# Interface mutations in a minibinder against a SnoaL-like protein

The target is a bacterial SnoaL-like domain-containing protein, and the sequence used here may represent one domain of it. The site combines a largely hydrophobic helical surface, an aromatic-rich pocket and neighboring loops that carry charged side chains.

Target sequence: MDSGIIDWAKFAEEWQSAWNAHDLERLLDHFHEDIVFTSPVAAGLLPKTEGYIRGKESLRAYWSKGLQHIPDLHFTVERIFAGLNILVIQYRNQKNIVVSEVLIFSDVKVREGHGTYPPDETNPAGTRP

The binder is a helical minibinder of 90 residues.

Starting design: MVDLDEFRRDAEAILRRFARARRRRGSSLREALRAVRRMLRAFFRKYDDLDLVFAFLDIVQLYIDGRDTSADISPELARELHDYVLGPFQ

This is the structural model for those sequences.
Amino acid sequence: MDSGIIDWAKFAEEWQSAWNAHDLERLLDHFHEDIVFTSPVAAGLLPKTEGYIRGKESLRAYWSKGLQHIPDLHFTVERIFAGLNILVIQYRNQKNIVVSEVLIFSDVKVREGHGTYPPDETNPAGTRP
Amino acid sequence: MVDLDEFRRDAEAILRRFARARRRRGSSLREALRAVRRMLRAFFRKYDDLDLVFAFLDIVQLYIDGRDTSADISPELARELHDYVLGPFQ
């Protein structure tokens, strides 16, 4: 009966651990097949997507390419914020840039994910609305 | 079918333009990146494919590693362009 309860701190630790192990399948096991993930970086690299990556297979392909090209990828969770079926993970990446990921849950799995960045000119892929 | 010679030429044109912009007196990294912004957007719209977009980064990596010098761009400048294009990926 407790399978529908999310321990936010344990989820954030698992999220960090999976990313830092570069274990994409471990990470994606927490995501719905029809996940929608948005990213300003994706909007720049794949303009016709408008930054929307739809479906677990497409997200797997996108994140797999990213991990291949960032062999030193490393995330350090600094803070989490939990809301109604929402988790915000504020972290630092390997370049010491503070970023946040907003995760929206349905049935204890991630339904939507949103990569967010400080609004400044150093993120040109996502700075143009 | 993608013409791989054209793809490489398009990628190298961006690298050369960036290097020229960066070498201008008084040029900042930000100004040089603005100089290639439209070329990058056009490139990614033309080659709108996950594999090709990352193949561009593989080409830039050859310059970072010193394995290709034909675009007359230093490894340091190639790294700057690479980091800009990839951004703070997640």

In the starting design, binder helices 2 and 3 lie against the target around Leu45 and from Ala61 to His69, while the binder's C-terminal tail reaches toward target Trp63 and Tyr117. All structures and binding changes described here are predictions of a computational model, not experimental observations.

## Trial 1: tryptophan in place of Gln90

The binder's last residue, Gln90, hydrogen-bonds with target Trp63, Tyr91, Ser100 and Glu101 and rests against Gly115 and Tyr117. Tryptophan in its place is computed to be neutral, so the starting design is retained. The indole contacts target Trp19, Trp63, Ile70 and Phe75, the backbone bonds to target Asn93, and binder Phe89 now reaches target Val41. The added hydrophobic contact may only offset the lost polar interactions.

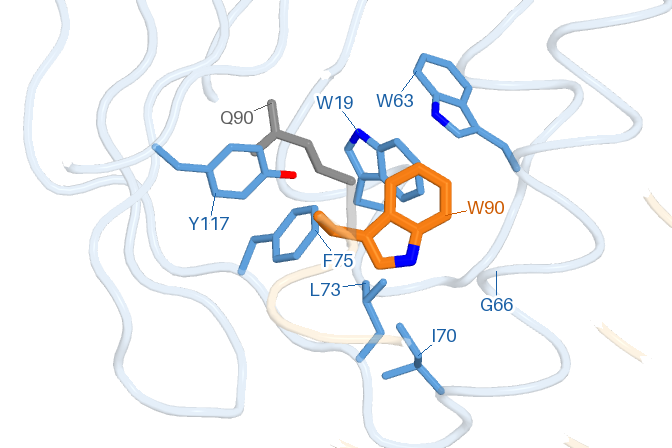
Tryptophan (orange) in place of binder Gln90 (gray), with target residues including Trp19, Trp63 and Phe75 in blue. In every panel, a dashed line is a polar contact in that particular model; the discussion ignores those that don't recur across predictions.

## Trial 2: glycine in place of Asp48, proline in place of Phe89

Binder Asp48, in the loop between helices 2 and 3, touches target Lys48, and binder Phe89 sits against target Tyr62, Trp63, Gly66 and Ile70. Changing them to glycine and proline, respectively, is computed to be strongly unfavorable, and both mutations are discarded. The variant cannot be placed reliably on the target. A looser loop or the missing aromatic ring could be responsible, but the trial does not separate them.

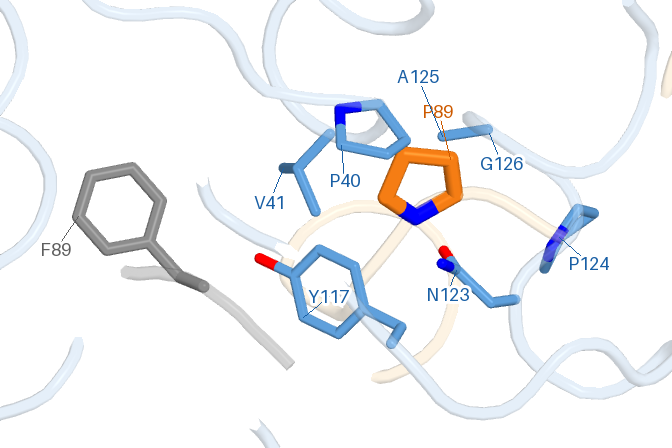
Proline in place of binder Phe89, with the variant overlaid on the earlier design's pose near target Pro40, Val41 and Tyr117.

## Trial 3: glutamine in place of Phe54, tyrosine in place of Phe89

Phe54 in binder helix 3 lies along target Lys65, Gly66 and His69, next to the patch that binder Phe89 covers. Glutamine at 54 with tyrosine at 89 is computed to be neutral and is not kept. Gln54 hydrogen-bonds to target Lys65 and Gln68, while Tyr89 preserves the ring contacts and bonds to the backbone of target Tyr62 and Gly66. Binder Pro88 loses its backbone bond to target Tyr117. The new bonds may just repay the cost of shielding polar groups from water.

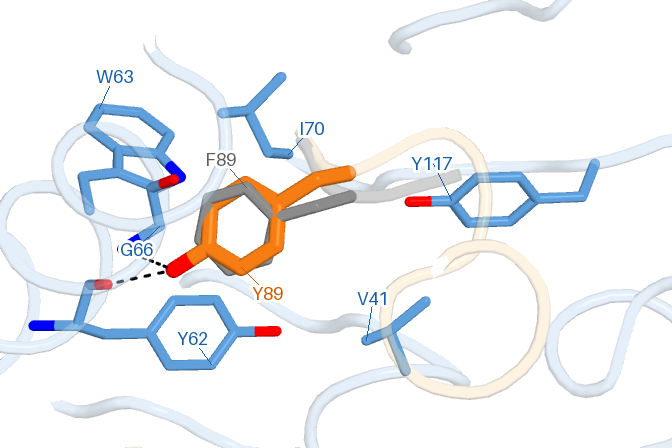
Tyrosine in place of binder Phe89, beside target Tyr62, Trp63, Gly66 and Ile70.

## Trial 4: valine in place of Pro88

Pro88 in the binder's tail contacts target Ile97 and Tyr117, with a backbone hydrogen bond to the latter. The computed effect of valine is negligible, and proline stays. Valine preserves these interactions and also reaches target Val99, suggesting that either compact nonpolar residue suits this spot.

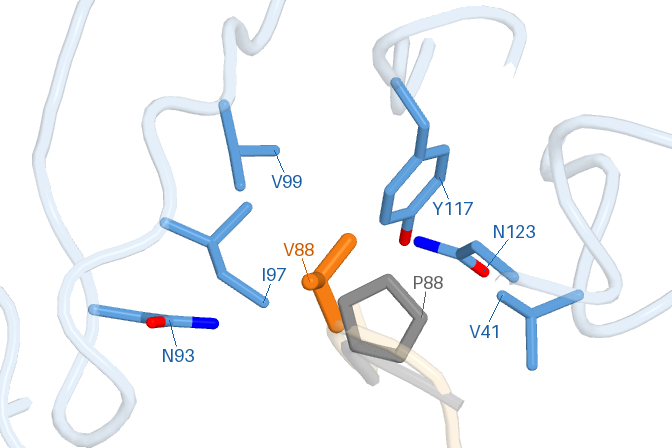
Valine in place of binder Pro88, near target Ile97, Val99 and Tyr117.

## Trial 5: serine in place of Arg30

Arg30 in binder helix 2 forms a salt bridge with target Glu121. Serine here is computed to be neutral and is not adopted. It only grazes target Thr122, so the bridge probably contributes little, as is common for ion pairs exposed to water.

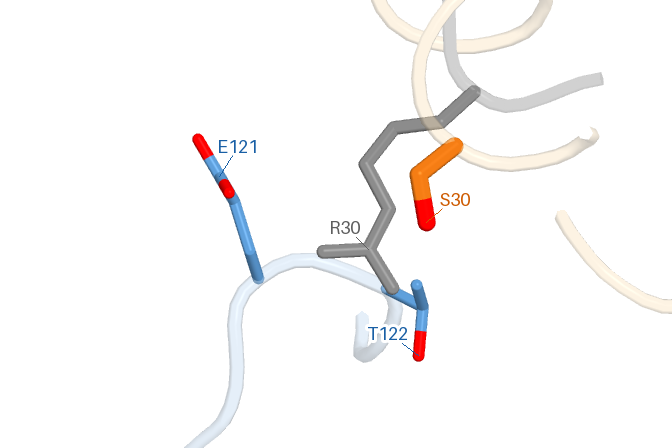
Serine in place of binder Arg30, with target Glu121 and Thr122.

## Trial 6: proline in place of Gln90

Proline replaces binder Gln90, whose polar partners include target Tyr91, Ser100 and Glu101. The mutation is computed to be favorable, and the variant becomes the best design so far. Pro90 nestles among target Trp19, Phe37, Trp63 and Phe75, with backbone hydrogen bonds to Ser39 and Tyr117, and binder Pro88 gains contact with target Asn123. Because tryptophan is neutral here, hydrophobicity alone seems insufficient. Proline's small, rigid ring may fit the aromatic pocket while positioning the backbone for bonding.

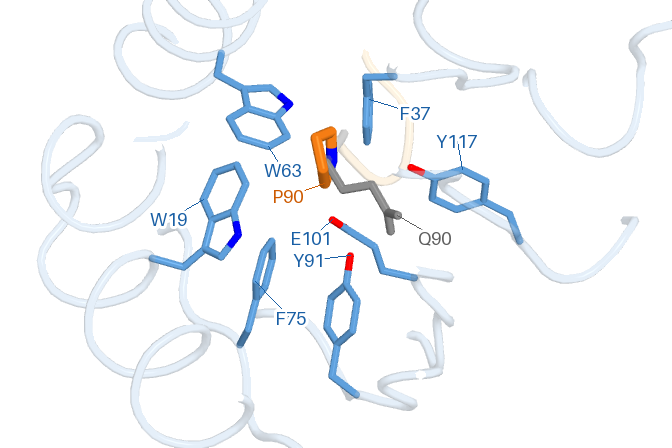
Proline in place of binder Gln90, among target Trp19, Phe37, Trp63 and Phe75.

## Trial 7: isoleucine in place of Tyr84

Tyr84 in binder helix 4 leans on target Thr122 and Pro124. With isoleucine, computed binding is essentially unchanged, so tyrosine remains. Ile84 touches only Thr122, which suggests that the ring's contact with Pro124 is dispensable.

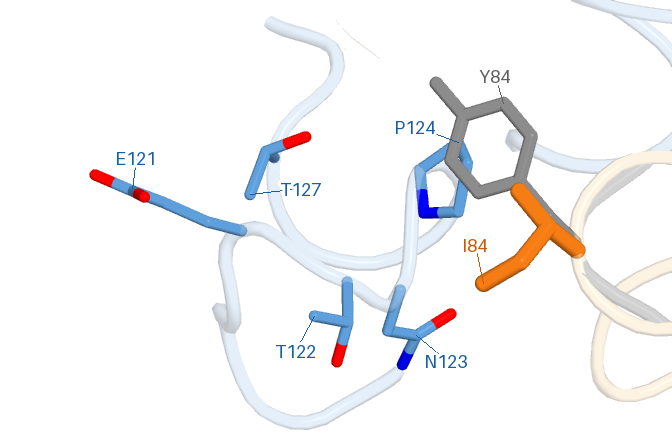
Isoleucine in place of binder Tyr84, beside target Thr122, Asn123 and Pro124.

## Trial 8: tryptophan in place of Val53, arginine in place of Asp83

Val53 in binder helix 3 touches target Leu45, and Asp83 in binder helix 4 forms a salt bridge with target Lys95. Tryptophan at 53 together with arginine at 83 is computed to be strongly unfavorable, and the pair is dropped. No dependable binding arrangement emerges. The indole may crowd Leu45 and the arginine may repel Lys95, but neither effect is isolated.

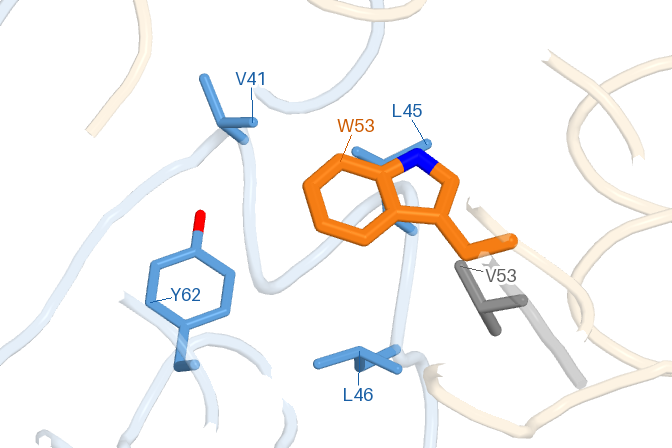
Tryptophan in place of binder Val53, with target Val41, Leu45, Leu46 and Tyr62.

## Trial 9: leucine in place of Asp48

In the best design so far, binder Asp48 contacts target Leu46 and Lys48 and hydrogen-bonds to the Lys48 backbone. Leucine is computed to be strongly unfavorable and is rejected. It still touches Lys48, but its side chain cannot accept a hydrogen bond. Contacts also shift as far away as binder Pro88, which trades target Asn123 for Val41. The aspartate therefore probably anchors the loop and helps orient the binder.

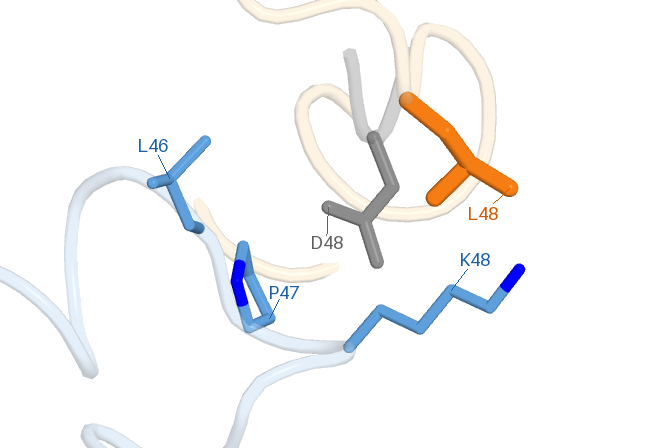
Leucine in place of binder Asp48, next to target Leu46, Pro47 and Lys48.

## Trial 10: valine in place of Leu50

Leu50 in binder helix 3 meets target Ala61, Tyr62 and Lys65. Shortening it to valine is computed to be neutral, and leucine is retained. Val50 no longer reaches Tyr62, and binder Phe44 leaves target Leu45, but binder Phe54 and Pro90 gain backbone bonds to target His69 and Tyr62, respectively. These small adjustments plausibly cancel.

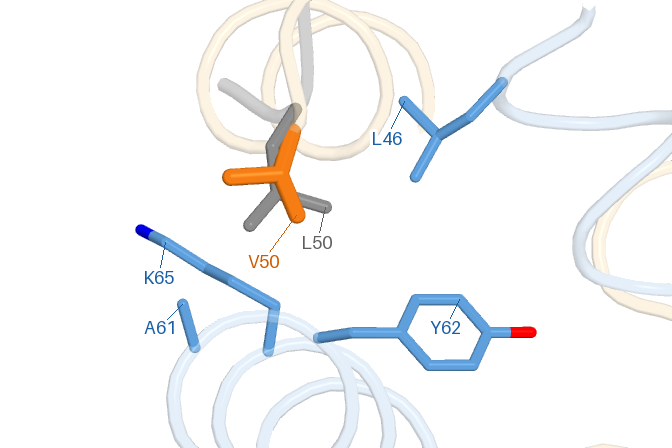
Valine in place of binder Leu50, near target Ala61, Tyr62 and Lys65.

## Trial 11: serine in place of Arg30

Serine again replaces binder Arg30, which still pairs with target Glu121 in the design carrying Pro90. The computed outcome is neutral, and arginine stays. Ser30 makes only marginal contact with target Glu121 and Thr122, supporting the inference that this salt bridge is optional.

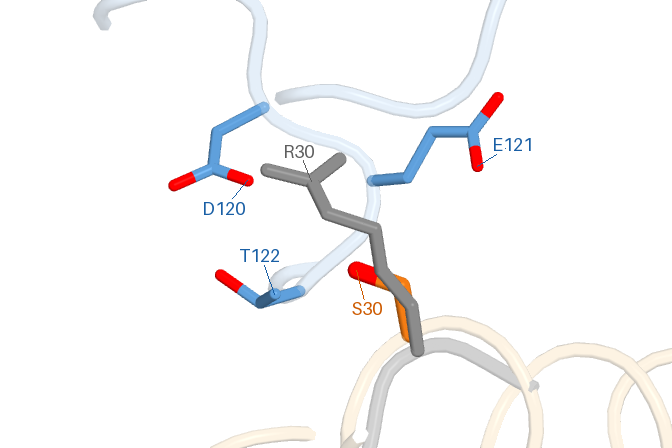
Serine in place of binder Arg30, with target Asp120, Glu121 and Thr122.

## Trial 12: arginine in place of Val53

Binder Val53, which rests against target Leu45, is changed to arginine. This mutation is computed to be unfavorable and is not carried forward. Arg53 contacts target Leu45 and Leu46 and bonds to the Leu45 backbone. However, binder Asp48 exchanges its bond to the target Lys48 backbone for a salt bridge, and binder Pro88 loses its bond to target Tyr117. A long, charged side chain on this nonpolar patch may disturb more valuable interactions than it adds.

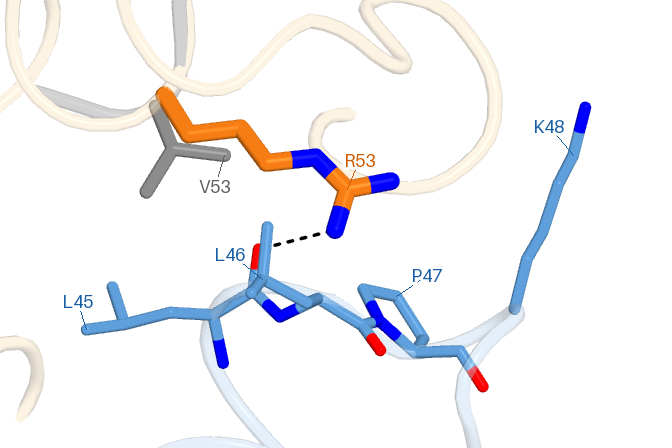
Arginine in place of binder Val53, alongside target Leu45, Leu46, Pro47 and Lys48.

## Trial 13: phenylalanine in place of Leu57

Leu57 in binder helix 3 only brushes target His69. Phenylalanine in its place is computed to be strongly favorable and joins Pro90 in the best design so far. The ring settles against target Leu45, and binder Asp48 gains contact with target Pro47. Binder Phe54 and Gly87 form backbone bonds to target His69 and Asn93, respectively, although Pro90 loses its bond to target Tyr117. The larger side chain likely fills a gap beside Leu45 and seats the helix more snugly.

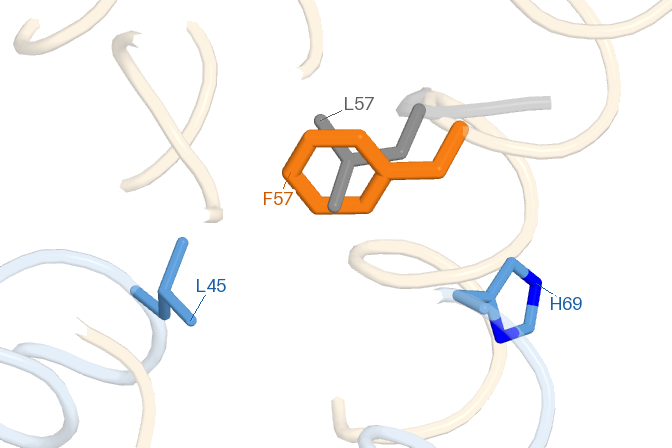
Phenylalanine in place of binder Leu57, with target Leu45 and His69.

## Trial 14: tyrosine in place of Leu86

Leu86 in binder helix 4 contacts target His69 and Ile70. Tyrosine is computed to make no appreciable difference and is set aside. Tyr86 just skims target Leu45, while binder Phe57 switches from Leu45 to Ile70. The phenylalanine may compensate by covering the surface that Leu86 vacates.

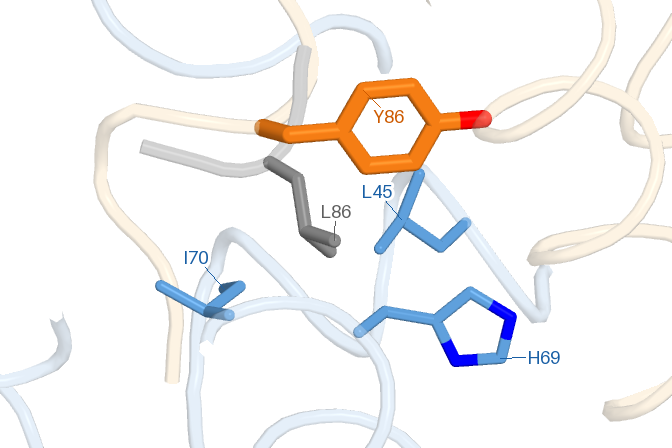
Tyrosine in place of binder Leu86, near target Leu45, His69 and Ile70.

## Trial 15: leucine in place of Phe44, glutamate in place of Gly87

Phe44 in binder helix 2 covers target Leu45 and Pro47, and binder Gly87 bonds through its backbone to target Asn93. Together, leucine at 44 and glutamate at 87 are computed to be neutral, and neither is kept. Those interactions persist, and Glu87 adds contact with target Lys95 and Ile97 as binder Pro88 leaves Ile97. Both mutations appear tolerated, although opposing effects cannot be excluded.

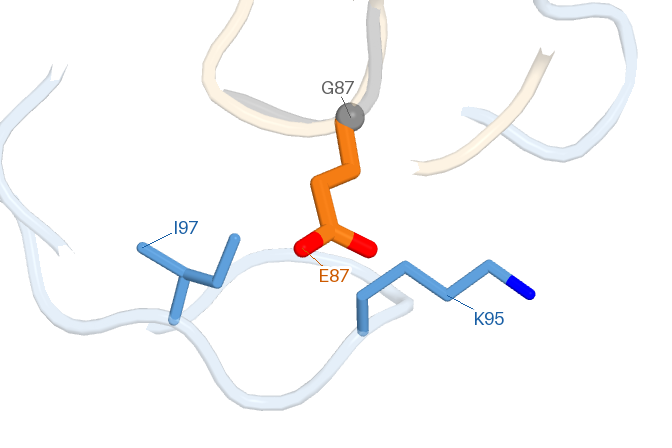
Glutamate in place of binder Gly87, beside target Lys95 and Ile97.

## Trial 16: alanine in place of Val53, glycine in place of Asp72

Binder Val53 now touches target Leu45 and Leu46, whereas Asp72, in a binder loop, has no persistent contact with the target. Alanine at 53 with glycine at 72 is computed to be favorable, and both enter the best design so far. Ala53 stays against Leu45, and binder Phe54 gains contact with target Leu45 and Tyr62. A smaller residue may let helix 3 approach more closely, consistent with the unfavorable tryptophan and arginine variants. Gly72 could also contribute through loop conformation, so neither mutation can be credited alone.

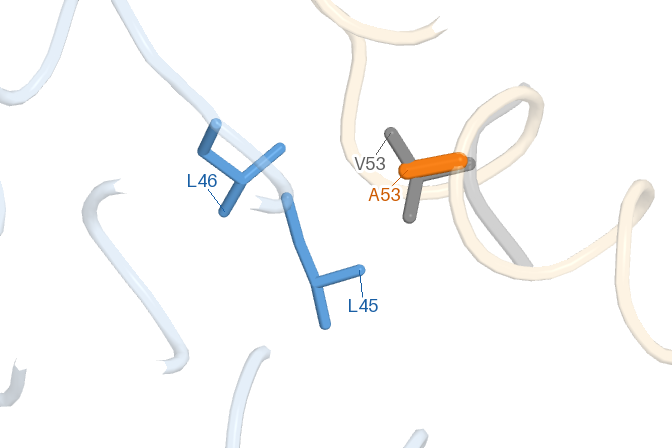
Alanine in place of binder Val53, next to target Leu45 and Leu46.

## Trial 17: phenylalanine in place of Tyr84

Phenylalanine removes the hydroxyl of binder Tyr84, which lies against target Thr122 and Pro124. The mutation is computed to be neutral and is not retained. Phe84 keeps only the Pro124 contact, and binder Leu50 reaches target Leu46. Taken with the isoleucine variant, this suggests that position 84 accepts varied hydrophobic side chains.

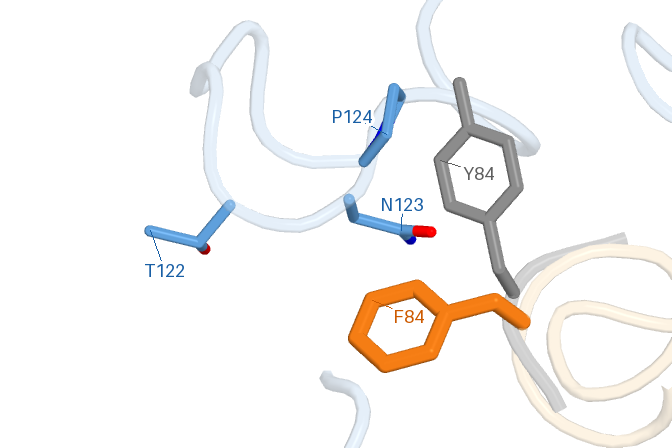
Phenylalanine in place of binder Tyr84, with target Thr122, Asn123 and Pro124.

## The final design

The best design overall comes from trial 16, with alanine in place of Val53, phenylalanine in place of Leu57, glycine in place of Asp72 and proline in place of Gln90. Relative to the starting design, this combination is computed to be strongly favorable.

Final sequence: MVDLDEFRRDAEAILRRFARARRRRGSSLREALRAVRRMLRAFFRKYDDLDLAFAFFDIVQLYIDGRDTSAGISPELARELHDYVLGPFP

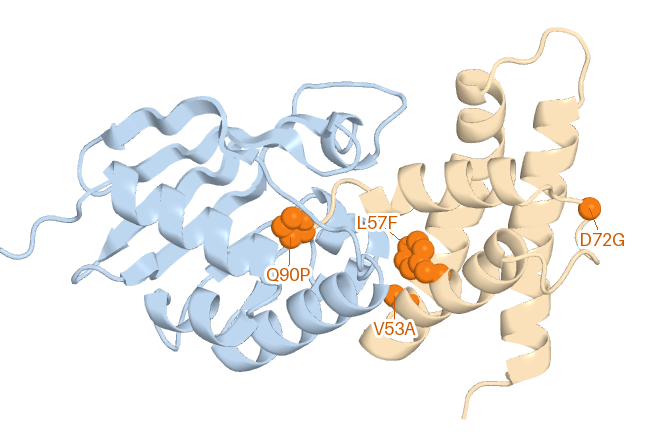
The final complex, with the target in pale blue, the binder in pale orange and side chains that differ from the start as orange spheres.

## What the predictions favor against this target

The predictions favor hydrophobic contact in two regions. In the binder's tail, a compact proline at 90 fits the pocket lined by target Trp19, Phe37, Trp63 and Phe75, accompanied by an aromatic ring at 89 and a small nonpolar residue at 88. Around target Leu45, they favor phenylalanine at binder position 57 and probably a small side chain at 53, with binder Phe54 extending to target Tyr62. Beside this patch, binder Asp48 supplies a hydrogen bond to the target backbone that appears worth preserving.

Binder positions 30, 50, 84 and 86 tolerate the substitutions tried, as do 44 and 87 when changed together. The predictions argue against leucine at 48 and a long, charged residue at 53. They also disfavor glycine at 48 combined with proline at 89, and tryptophan at 53 combined with arginine at 83.